# A nanobody against a GrpB family protein from Alkalicoccobacillus porphyridii

Target sequence: MRRWSRVSEYVDKSQWPVWAEEPIIIEEPTPMWQVMGEEEKKKLFTLLGAFAVKEIEHIGSTSIPNLPAKPIIDMMAKIKDFGQLKEIIQVLEEFDWHYVPQDLDQREWRRYFVKVHNDKRVAHLHLVKEGTQRWDEHLKFRDTLRENKNVVQEYASLKKRLAIKFTDDREAYTEAKSQFIQSIIKQ

Starting nanobody: QVQLVESGGGLVQAGGSLRLSCAASRRLDSFQAMAWFRQAPGKEREFVAKINIASDRTTYGDSVKGRFTISRDKGKNTVYLQMDSLKPEDTAVYYCAARPWPSNGVDPSAFDYWGQGTQVTVSS

Computed backbone of the complex, before any changes:
């Protein structure tokens, strides 16, 4: 009996907030996703500069050209610690960024925000604590796929199959992608 | 599995005050927001006040702005509605609501958990 995978599975399953129950709809890629990512990056630099945030990146599938994806702009920003979280939450709320309670997110290495427009999630912000491997892992995944069209096509095909199979189960969808994502990160 | 229990309703004369309480079965910081709504007979449920838990930012409906105050007790899992300068048109069943997930707006559909309601009656 393998017991070590049990801890990994619990962490993976517990990392998706309950609020992520929206249907998984994969859309064809558009260059506008990269444009929107650059626009969000500039806005977030303005909003978060007072908190000594100096690194902000567009990550995830919409940061990779020609990759079908959910139309969600995933941003991550690096911060030293969460000591000013309340002030950050207050600033971000004025610009439609809403804090996700820690009990829902359950990730000590980040604080999580969602941007909602017309009752749909349009962007995510990962406020990532400095010193975590998660920052480098997100960048490695993104940068590897940006440079490898064959890998992009393989991932696109996988996501389309999984989106049909797990249409109403975001956690199962995310878990099923995990092996592929890990294989890229560990190259 | 979240329970919200309102209390503090009753009969009060116009110009008077009441304080409503909403006790939650979970820590308040497990919610993005908590709110008060009200429903008068024959009318739709109306937004009264909201508090964003992490920021303490408050929002009020136009009809109660300046007279009602939403607040919370950091030591208890309780949200309050202080209602001052009450008018007969404030007569309604008042409901506490909560949402864990961020949403746009203050429609009842933006809230997942609801209390049973408490009656407030303001006499002339």
């Amino acid at each position: 009996m393998r017991r070590w995978s049990r801890v990994s599975e619990y962490v993976d399953k517990s990392q998706w907030p309950v609020w992520a129950e929206e249907p998984i709809i994969i859309e064809e890629p558009t260059p506008m996703w990269q444009v929107m990512g650059e626009e969000e990056k500039k806005k977030l630099f303005t909003l978060l500069g007072a908190f000594a945030v100096k690194e902000i990146e567009h990550i995830g599938s919409t940061s990779i050209p020609n990759l079908p994806a959910k139309p969600i702009i995933d941003m991550m920003a690096k911060i030293k610690d969460f000591g000013q979280l309340k002030e950050i939450i207050q600033v971000l709320e004025e610009f439609d960024w809403h804090y996700v309670p820690q009990d829902l997110d359950q990730r000590e290495w980040r604080r999580y925000f969602v941007k909602v427009h017309n009752d749909k999630r349009v962007a995510h912000l990962h406020l990532v604590k400095e010193g975590t491997q998660r920052w480098d892992e997100h960048l490695k995944f993104r940068d590897t796929l940006r440079e490898n069209k064959n890998v992009v096509q393989e991932y696109a095909s996988l996501k389309k199959r999984l989106a049909i199979k797990f249409t109403d189960d975001r956690e199962a969808y995310t878990e099923a992608k995990s092996q592929f994502i890990q294989s890229i990160i560990k190259q | 599995q979240v329970q919200l229990v309102e209390s503090g309703g009753g009969l009060v004369q116009a110009g008077g005050s009441l304080r409503l309480s909403c006790a939650a079965s979970r820590r308040l910081d497990s919610f993005q927001a908590m709110a008060w709504f009200r429903q008068a007979p024959g009318k739709e449920r109306e937004f009264v006040a909201k508090i964003n838990i992490a920021s303490d930012r408050t929002t009020y409906g136009d009809s109660v702005k300046g007279r009602f105050t939403i607040s919370r007790d950091k030591g208890k899992n309780t949200v309050y509605l202080q209602m001052d300068s009450l008018k007969p048109e404030d007569t309604a069943v008042y409901y506490c609501a909560a949402r864990p997930w961020p949403s746009n707006g203050v429609d009842p559909s933006a809230f997942d958990y609801w209390g049973q309601g408490t009656q407030v009656t303001v006499s002339s």

The site combined a helical stretch of the target, bearing Lys86, Gln90, Glu93 and Glu94, with a more hydrophobic surface around Trp19, Val100, Leu104 and Val116. The binder's CDR2 met the helix, its CDR3 lay on the hydrophobic surface, and its CDR1 reached target Pro101 and Asp103. Numbering is sequential along each chain and follows no antibody scheme.

Every structure and binding effect described here is a computational prediction, not a measurement. Each mutant was built on the incumbent, the best design up to that point, and compared with it.

## The binder's loops around target Leu104

The Asp56→Glu + Pro100→Gly mutant gained predicted binding strength over the starting design. Binder Glu56 kept the salt bridge to target Lys86, while Gly100 only grazed the target Leu104 that proline had rested on. Like-charge approaches from binder Asp29 to target Asp103 and from binder Lys74 to target Lys86 disappeared, as did binder Ala54's packing on target Ile89. Relief of repulsion may have helped, though neither substitution was tested alone. Both were carried forward.

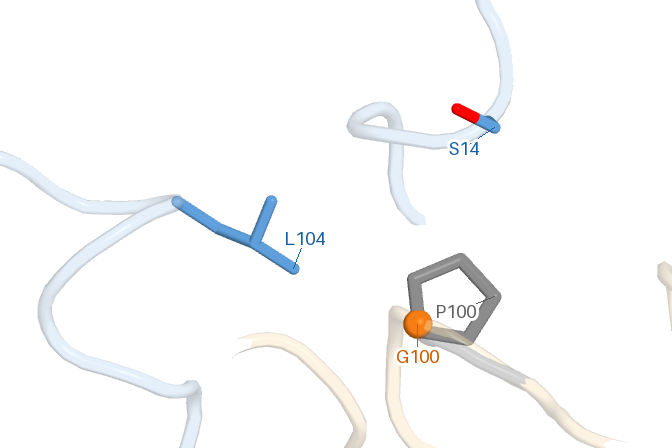
Pro100→Gly near target Ser14 and Leu104, with the old binder laid onto the new pose; in close-ups, old side chains are gray, new ones orange and target residues blue. Each close-up shows one of several predicted models, with close polar atoms joined by dashes; the text goes by what most predictions agree on, which may be fewer bonds.

Ser30→Ile + Trp101→Ile seemed to hurt predicted binding badly, leaving no reliable pose. In the incumbent, binder Ser30 lay against target Asp103, and Trp101 spanned target Pro17, Trp19, Val100 and Leu104. Isoleucine is hydrophobic but probably could not replace so broad a ring, and at position 30 it may have suited an acidic neighbor poorly.

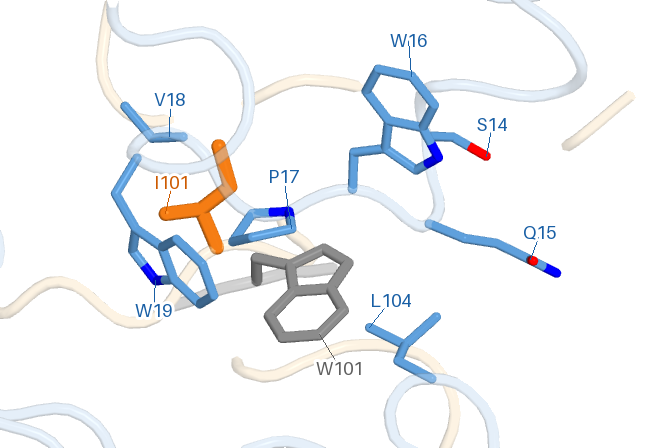
Trp101→Ile laid onto the earlier design's pose, near target Pro17, Trp19 and Leu104.

## The target helix and the adjoining loop

Next came Ala54→Ile + Arg57→Gln, which weakened modelled binding. Binder Ile54 extended alanine's contact with target Tyr99 to Lys86 and Ile89. Binder Gln57 kept the hydrogen bond to the backbone of target Gln90 but, being neutral, lost the salt bridges to Glu93 and Glu94. The added packing apparently did not make up for the missing charge, or was itself a poor fit.

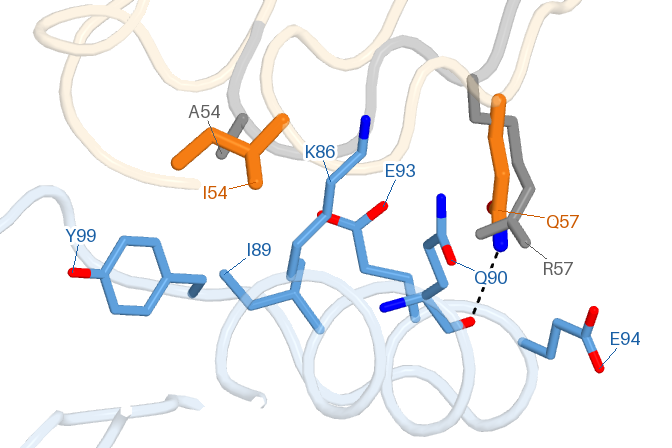
Ala54→Ile + Arg57→Gln among target Lys86, Ile89, Gln90, Glu93, Glu94 and Tyr99.

For Gln32→Arg + Ala54→Val, the computed outcome was strongly negative, and the complex could not be placed with confidence. Binder Gln32 had skimmed target His98, Tyr99 and Pro101, with Ala54 against Tyr99. Both replacements were larger, so crowding beside this target loop was a plausible cause.

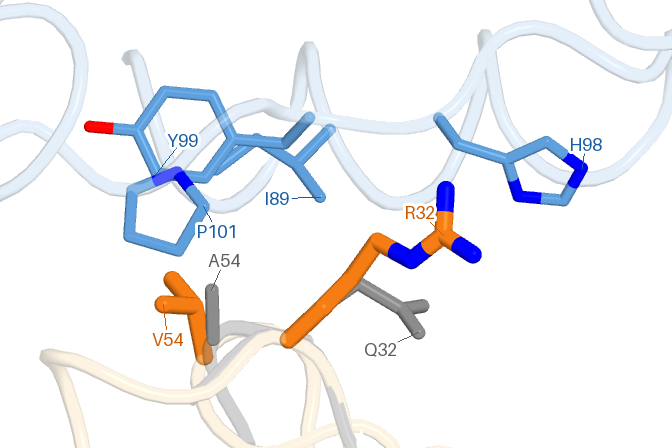
Gln32→Arg + Ala54→Val laid onto the earlier design's pose, near target Ile89, His98, Tyr99 and Pro101.

In silico, Asp29→Phe + Glu56→Asp + Arg57→Ser lowered affinity sharply and gave no dependable pose. Serine could not reproduce binder Arg57's salt bridges to target Glu93 and Glu94, and phenylalanine put a large ring where Asp29 had only brushed the target. Binder Asp56 had paired with target Lys86 in the starting design, making it the least obvious suspect.

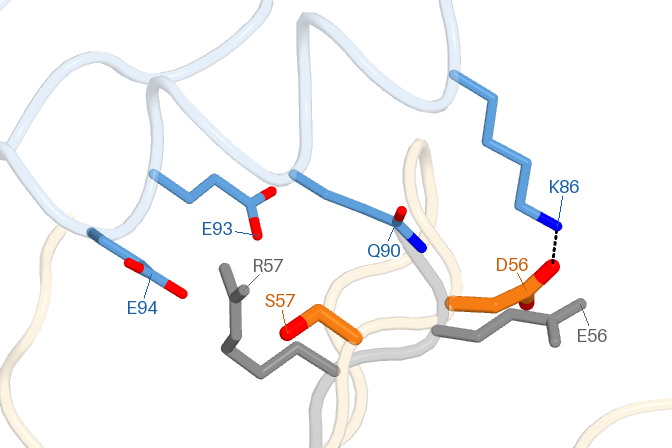
Arg57→Ser + Glu56→Asp with target Lys86, Gln90, Glu93 and Glu94.

## CDR3 from target Gln15 to Asp119

The Gln32→Asn + Asn104→Thr mutant was predicted to bind about as well as the incumbent. Binder Asn32 hydrogen-bonded to the backbone of target Tyr99 and packed against Pro101. Binder Thr104 stayed on target Val116 and added a hydrogen bond to Asp119. These bonds brought no net gain, perhaps because they merely replaced bonds to water, and the incumbent stayed.

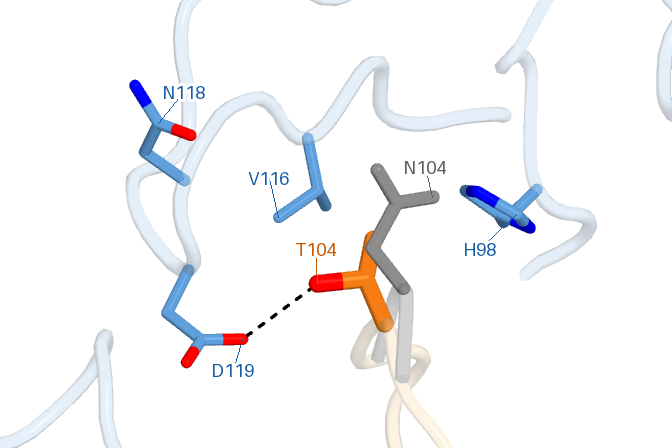
Asn104→Thr near target His98, Val116, Asn118 and Asp119.

The interaction made by Phe31→Val + Gly100→Phe + Tyr113→Pro lost much of its predicted strength. Binder Phe100 reached target Gln15, Pro113 lost tyrosine's slight contact with that residue, and Val31 remained marginal. The salt bridge from binder Arg27 to target Asp103 broke, packing on target Glu93 and Val100 diminished, and the starting design's like-charge approaches returned. Such scattered changes suggested that the loops had been disturbed.

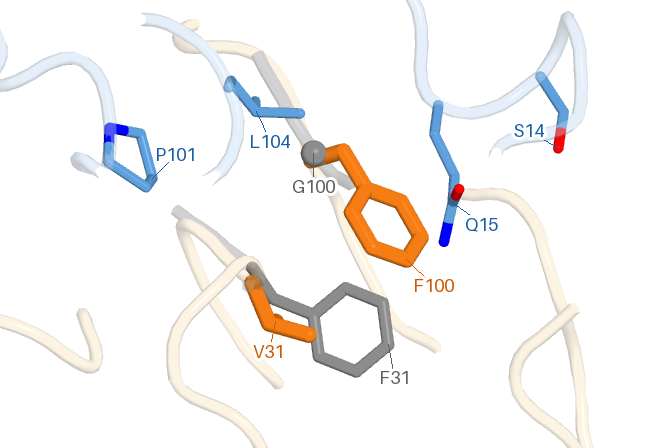
Gly100→Phe + Phe31→Val near target Ser14, Gln15, Pro101 and Leu104.

Trp101→Ala + Ser103→Asn appeared to do great harm to modelled binding. Binder Ala101 only skimmed target Pro17 and Val18, giving up the ring's broad hydrophobic contact. The pose shifted, with binder Asn103 grazing target His98 and Asn104 settling against it. Taken with the isoleucine mutant, this pointed to Trp101 as an anchor, although it was never replaced alone.

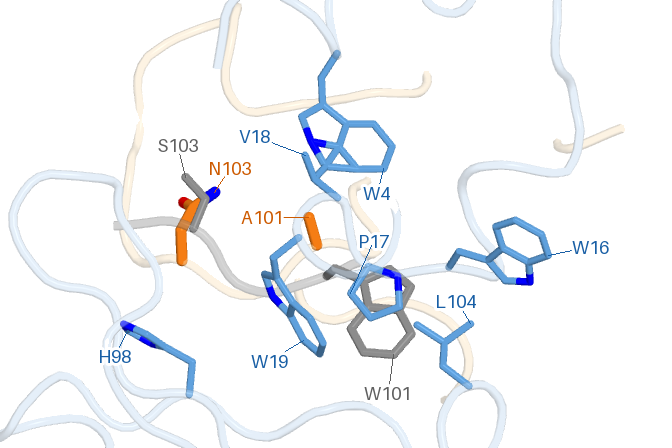
Trp101→Ala + Ser103→Asn near target Pro17, Val18, Trp19, His98 and Leu104.

Then came Asn104→Asp + Gly105→Ser + Tyr113→Asn, which improved predicted binding. Binder Asp104 packed on target His117 as well as Val116 and hydrogen-bonded to the backbone of Asn118 and Asp119. A carboxylate is a good acceptor for backbone amides, which may have outweighed its closeness to the like charge of target Asp119. Binder Ser105 and Asn113 made only slight contact, and Ala54 regained target Ile89. All three substitutions entered the incumbent.

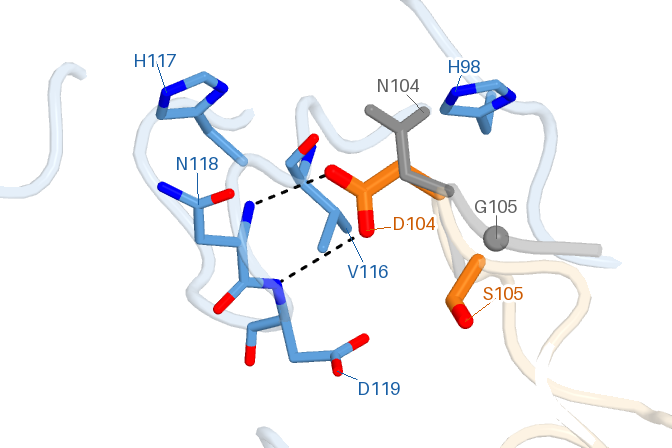
Asn104→Asp + Gly105→Ser beside target His98, Val116, His117, Asn118 and Asp119.

The computed result for Asp29→Asn + Pro102→Val was a large loss. Binder Pro102 had packed on target His98, Val100 and Val114, with a backbone hydrogen bond to Trp19. Valine kept only His98 and picked up Val116, while neighboring binder Trp101 came off target Val100 and Leu104. Proline's rigidity probably held the tryptophan in place. Binder Asn29 stayed peripheral, though binder Gln32 lost its packing on target Pro101.

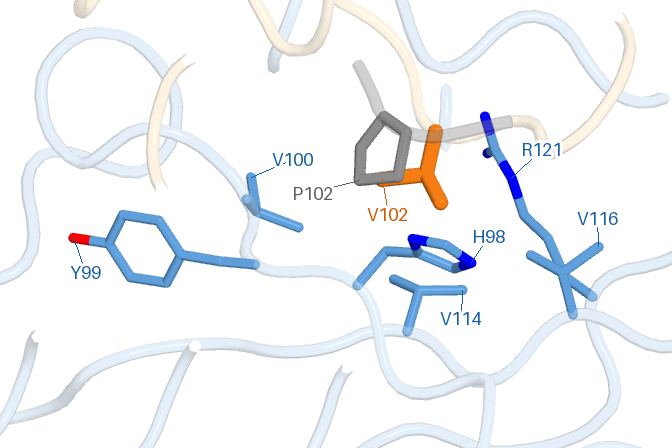
Pro102→Val among target His98, Val100, Val114 and Val116.

## Polar contacts at either end of the site

In the model, Arg57→Thr + Asp112→Asn reduced affinity. Binder Thr57 traded the salt bridge to target Glu94 for a hydrogen bond to Glu93, and Asn112 traded packing on target Gln15 for a hydrogen bond to the Ser14 backbone. Binder Ala54 also slipped off target Ile89. A neutral residue at position 57 again looked a poor match for the acidic helix.

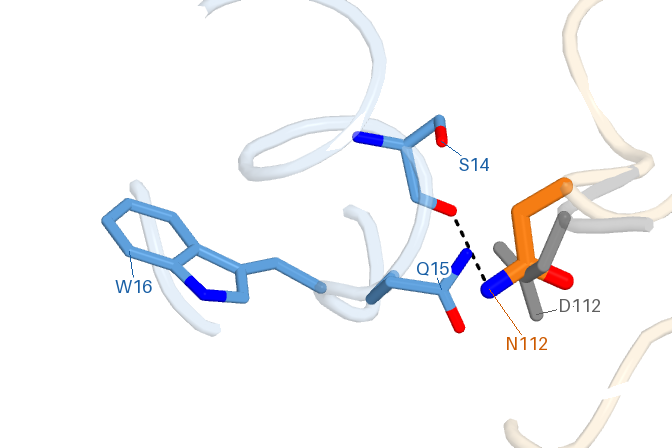
Asp112→Asn near target Ser14, Gln15 and Trp16.

The Gln32→His + Gly100→Pro + Asp104→Asn mutant was expected to bind far worse. Binder His32 kept the contact with target Pro101, and Pro100 returned to target Leu104. Binder Asn104 hydrogen-bonded to target His98 but left the stretch from Val116 to Asp119, and binder Ser103 lost its hydrogen bond to Asp119. Two of these substitutions were reversions, so the loss supported the value of Gly100 and Asp104 without separating them.

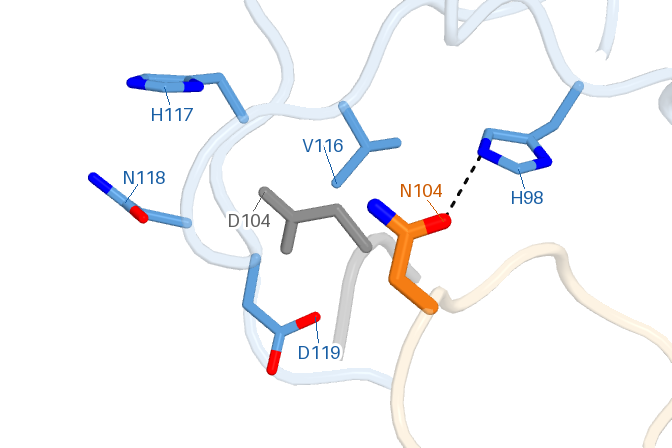
Asp104→Asn near target His98, Val116, His117, Asn118 and Asp119.

With Asn52→Ala + Arg57→Lys, the predicted interaction was weaker than the incumbent's. Binder Lys57 preserved the salt bridge to target Glu94, but Ala52 could not hydrogen-bond to target Glu93. Binder Ser55 lost its own bond to Glu93 too, packing on it and Ile89 instead. Positive charge alone thus seemed insufficient when that glutamate lost its polar partners.

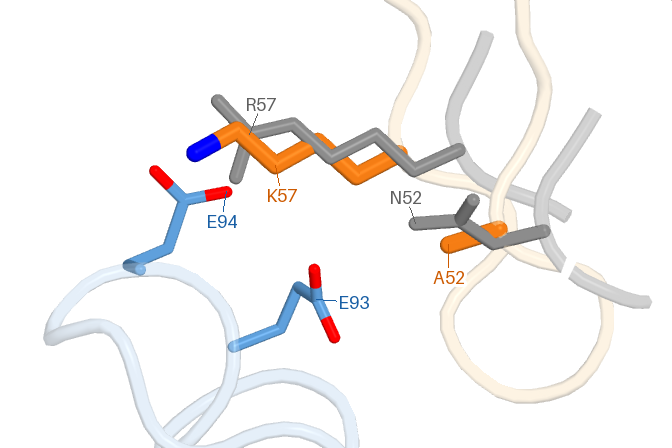
Arg57→Lys + Asn52→Ala facing target Glu93 and Glu94.

## Around target Pro101 and Asp119

Phe31→Leu + Gln32→Arg seemed highly damaging to predicted binding, and no credible pose emerged. Binder Gln32 had packed on target Pro101, which Phe31 only brushed. Both mutants carrying Arg32 lost their pose, suggesting that a long cation fitted badly here, though Phe31 may also have supported CDR1's shape.

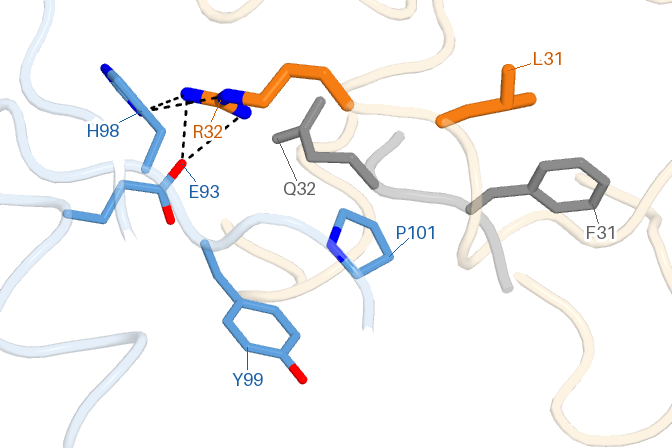
Gln32→Arg + Phe31→Leu near target Glu93, His98, Tyr99 and Pro101.

Ala54→Ile + Ser105→Asp impaired modelled binding severely, with no trustworthy placement. Binder Ala54 had sat against target Ile89 and Tyr99, and Ser105 at the edge of target Asp119. Since Ile54 had allowed a pose earlier, repulsion from another carboxylate beside binder Asp104 and target Asp119 may have contributed.

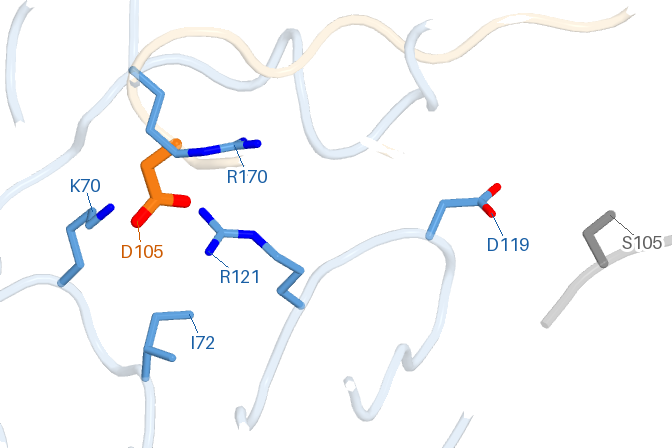
Ser105→Asp laid onto the earlier design's pose, near target Lys70, Asp119, Arg121 and Arg170.

Computed against the incumbent, Asp29→Thr + Gly100→Asp was markedly unfavorable and left the pose uncertain. Both original residues had only grazed the target, so lost contacts explained little. Binder position 100 may have needed glycine's small size or backbone freedom, which proline, phenylalanine and aspartate all lack.

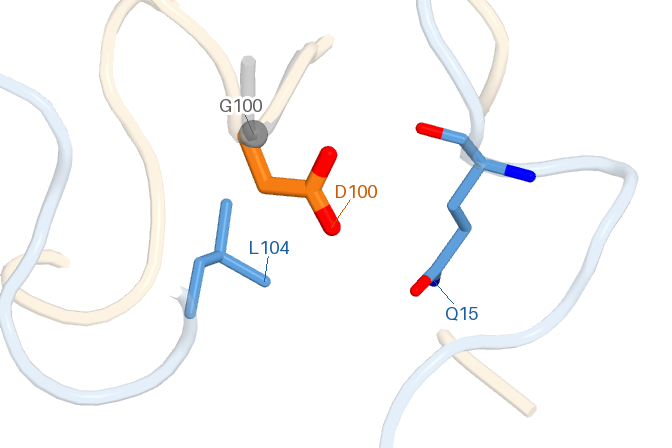
Gly100→Asp laid onto the earlier design's pose, near target Gln15 and Leu104.

## What the target wants from a binder

The best design carried Asp56→Glu + Pro100→Gly + Asn104→Asp + Gly105→Ser + Tyr113→Asn. It was predicted to bind far better than the start, with a moderately confident interface.

Final nanobody: QVQLVESGGGLVQAGGSLRLSCAASRRLDSFQAMAWFRQAPGKEREFVAKINIASERTTYGDSVKGRFTISRDKGKNTVYLQMDSLKPEDTAVYYCAARGWPSDSVDPSAFDNWGQGTQVTVSS

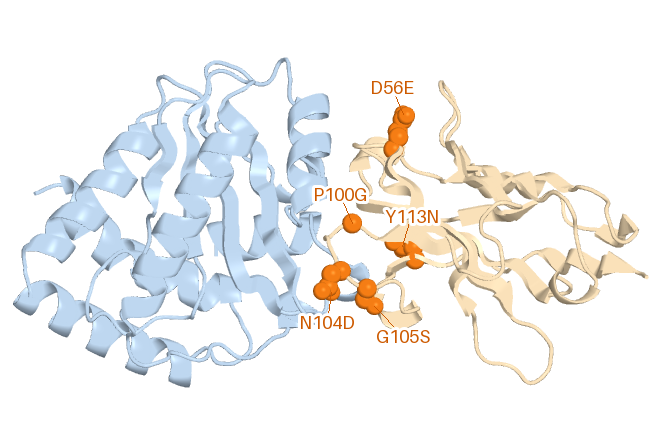
The whole final complex, with the target pale blue, the binder pale orange and side chains that differ from the start as orange spheres.

In the binder's CDR3, the predictions favored flexible Gly100, a broad Trp101 ring on the target's Pro17, Trp19, Val100 and Leu104, and rigid Pro102 beside it. They also favored Asp104 against the backbone of target Asn118 and Asp119, with binder Ser103 bonding to Asp119.

In CDR2, they favored complementing the helix: Glu56 for target Lys86, Arg57 for target Glu94, and the hydrogen-bonding Asn52 and Ser55 for target Glu93. A small Ala54 suited target Ile89 and Tyr99. In CDR1, neutral glutamine or asparagine at position 32 suited target Pro101.

Because substitutions always came in combination, these preferences remained inferences. The predictions argued against shrinking binder Trp101, replacing Gly100 or Pro102, enlarging Ala54, neutralizing Arg57, placing arginine at position 32, or adding an acid at position 105.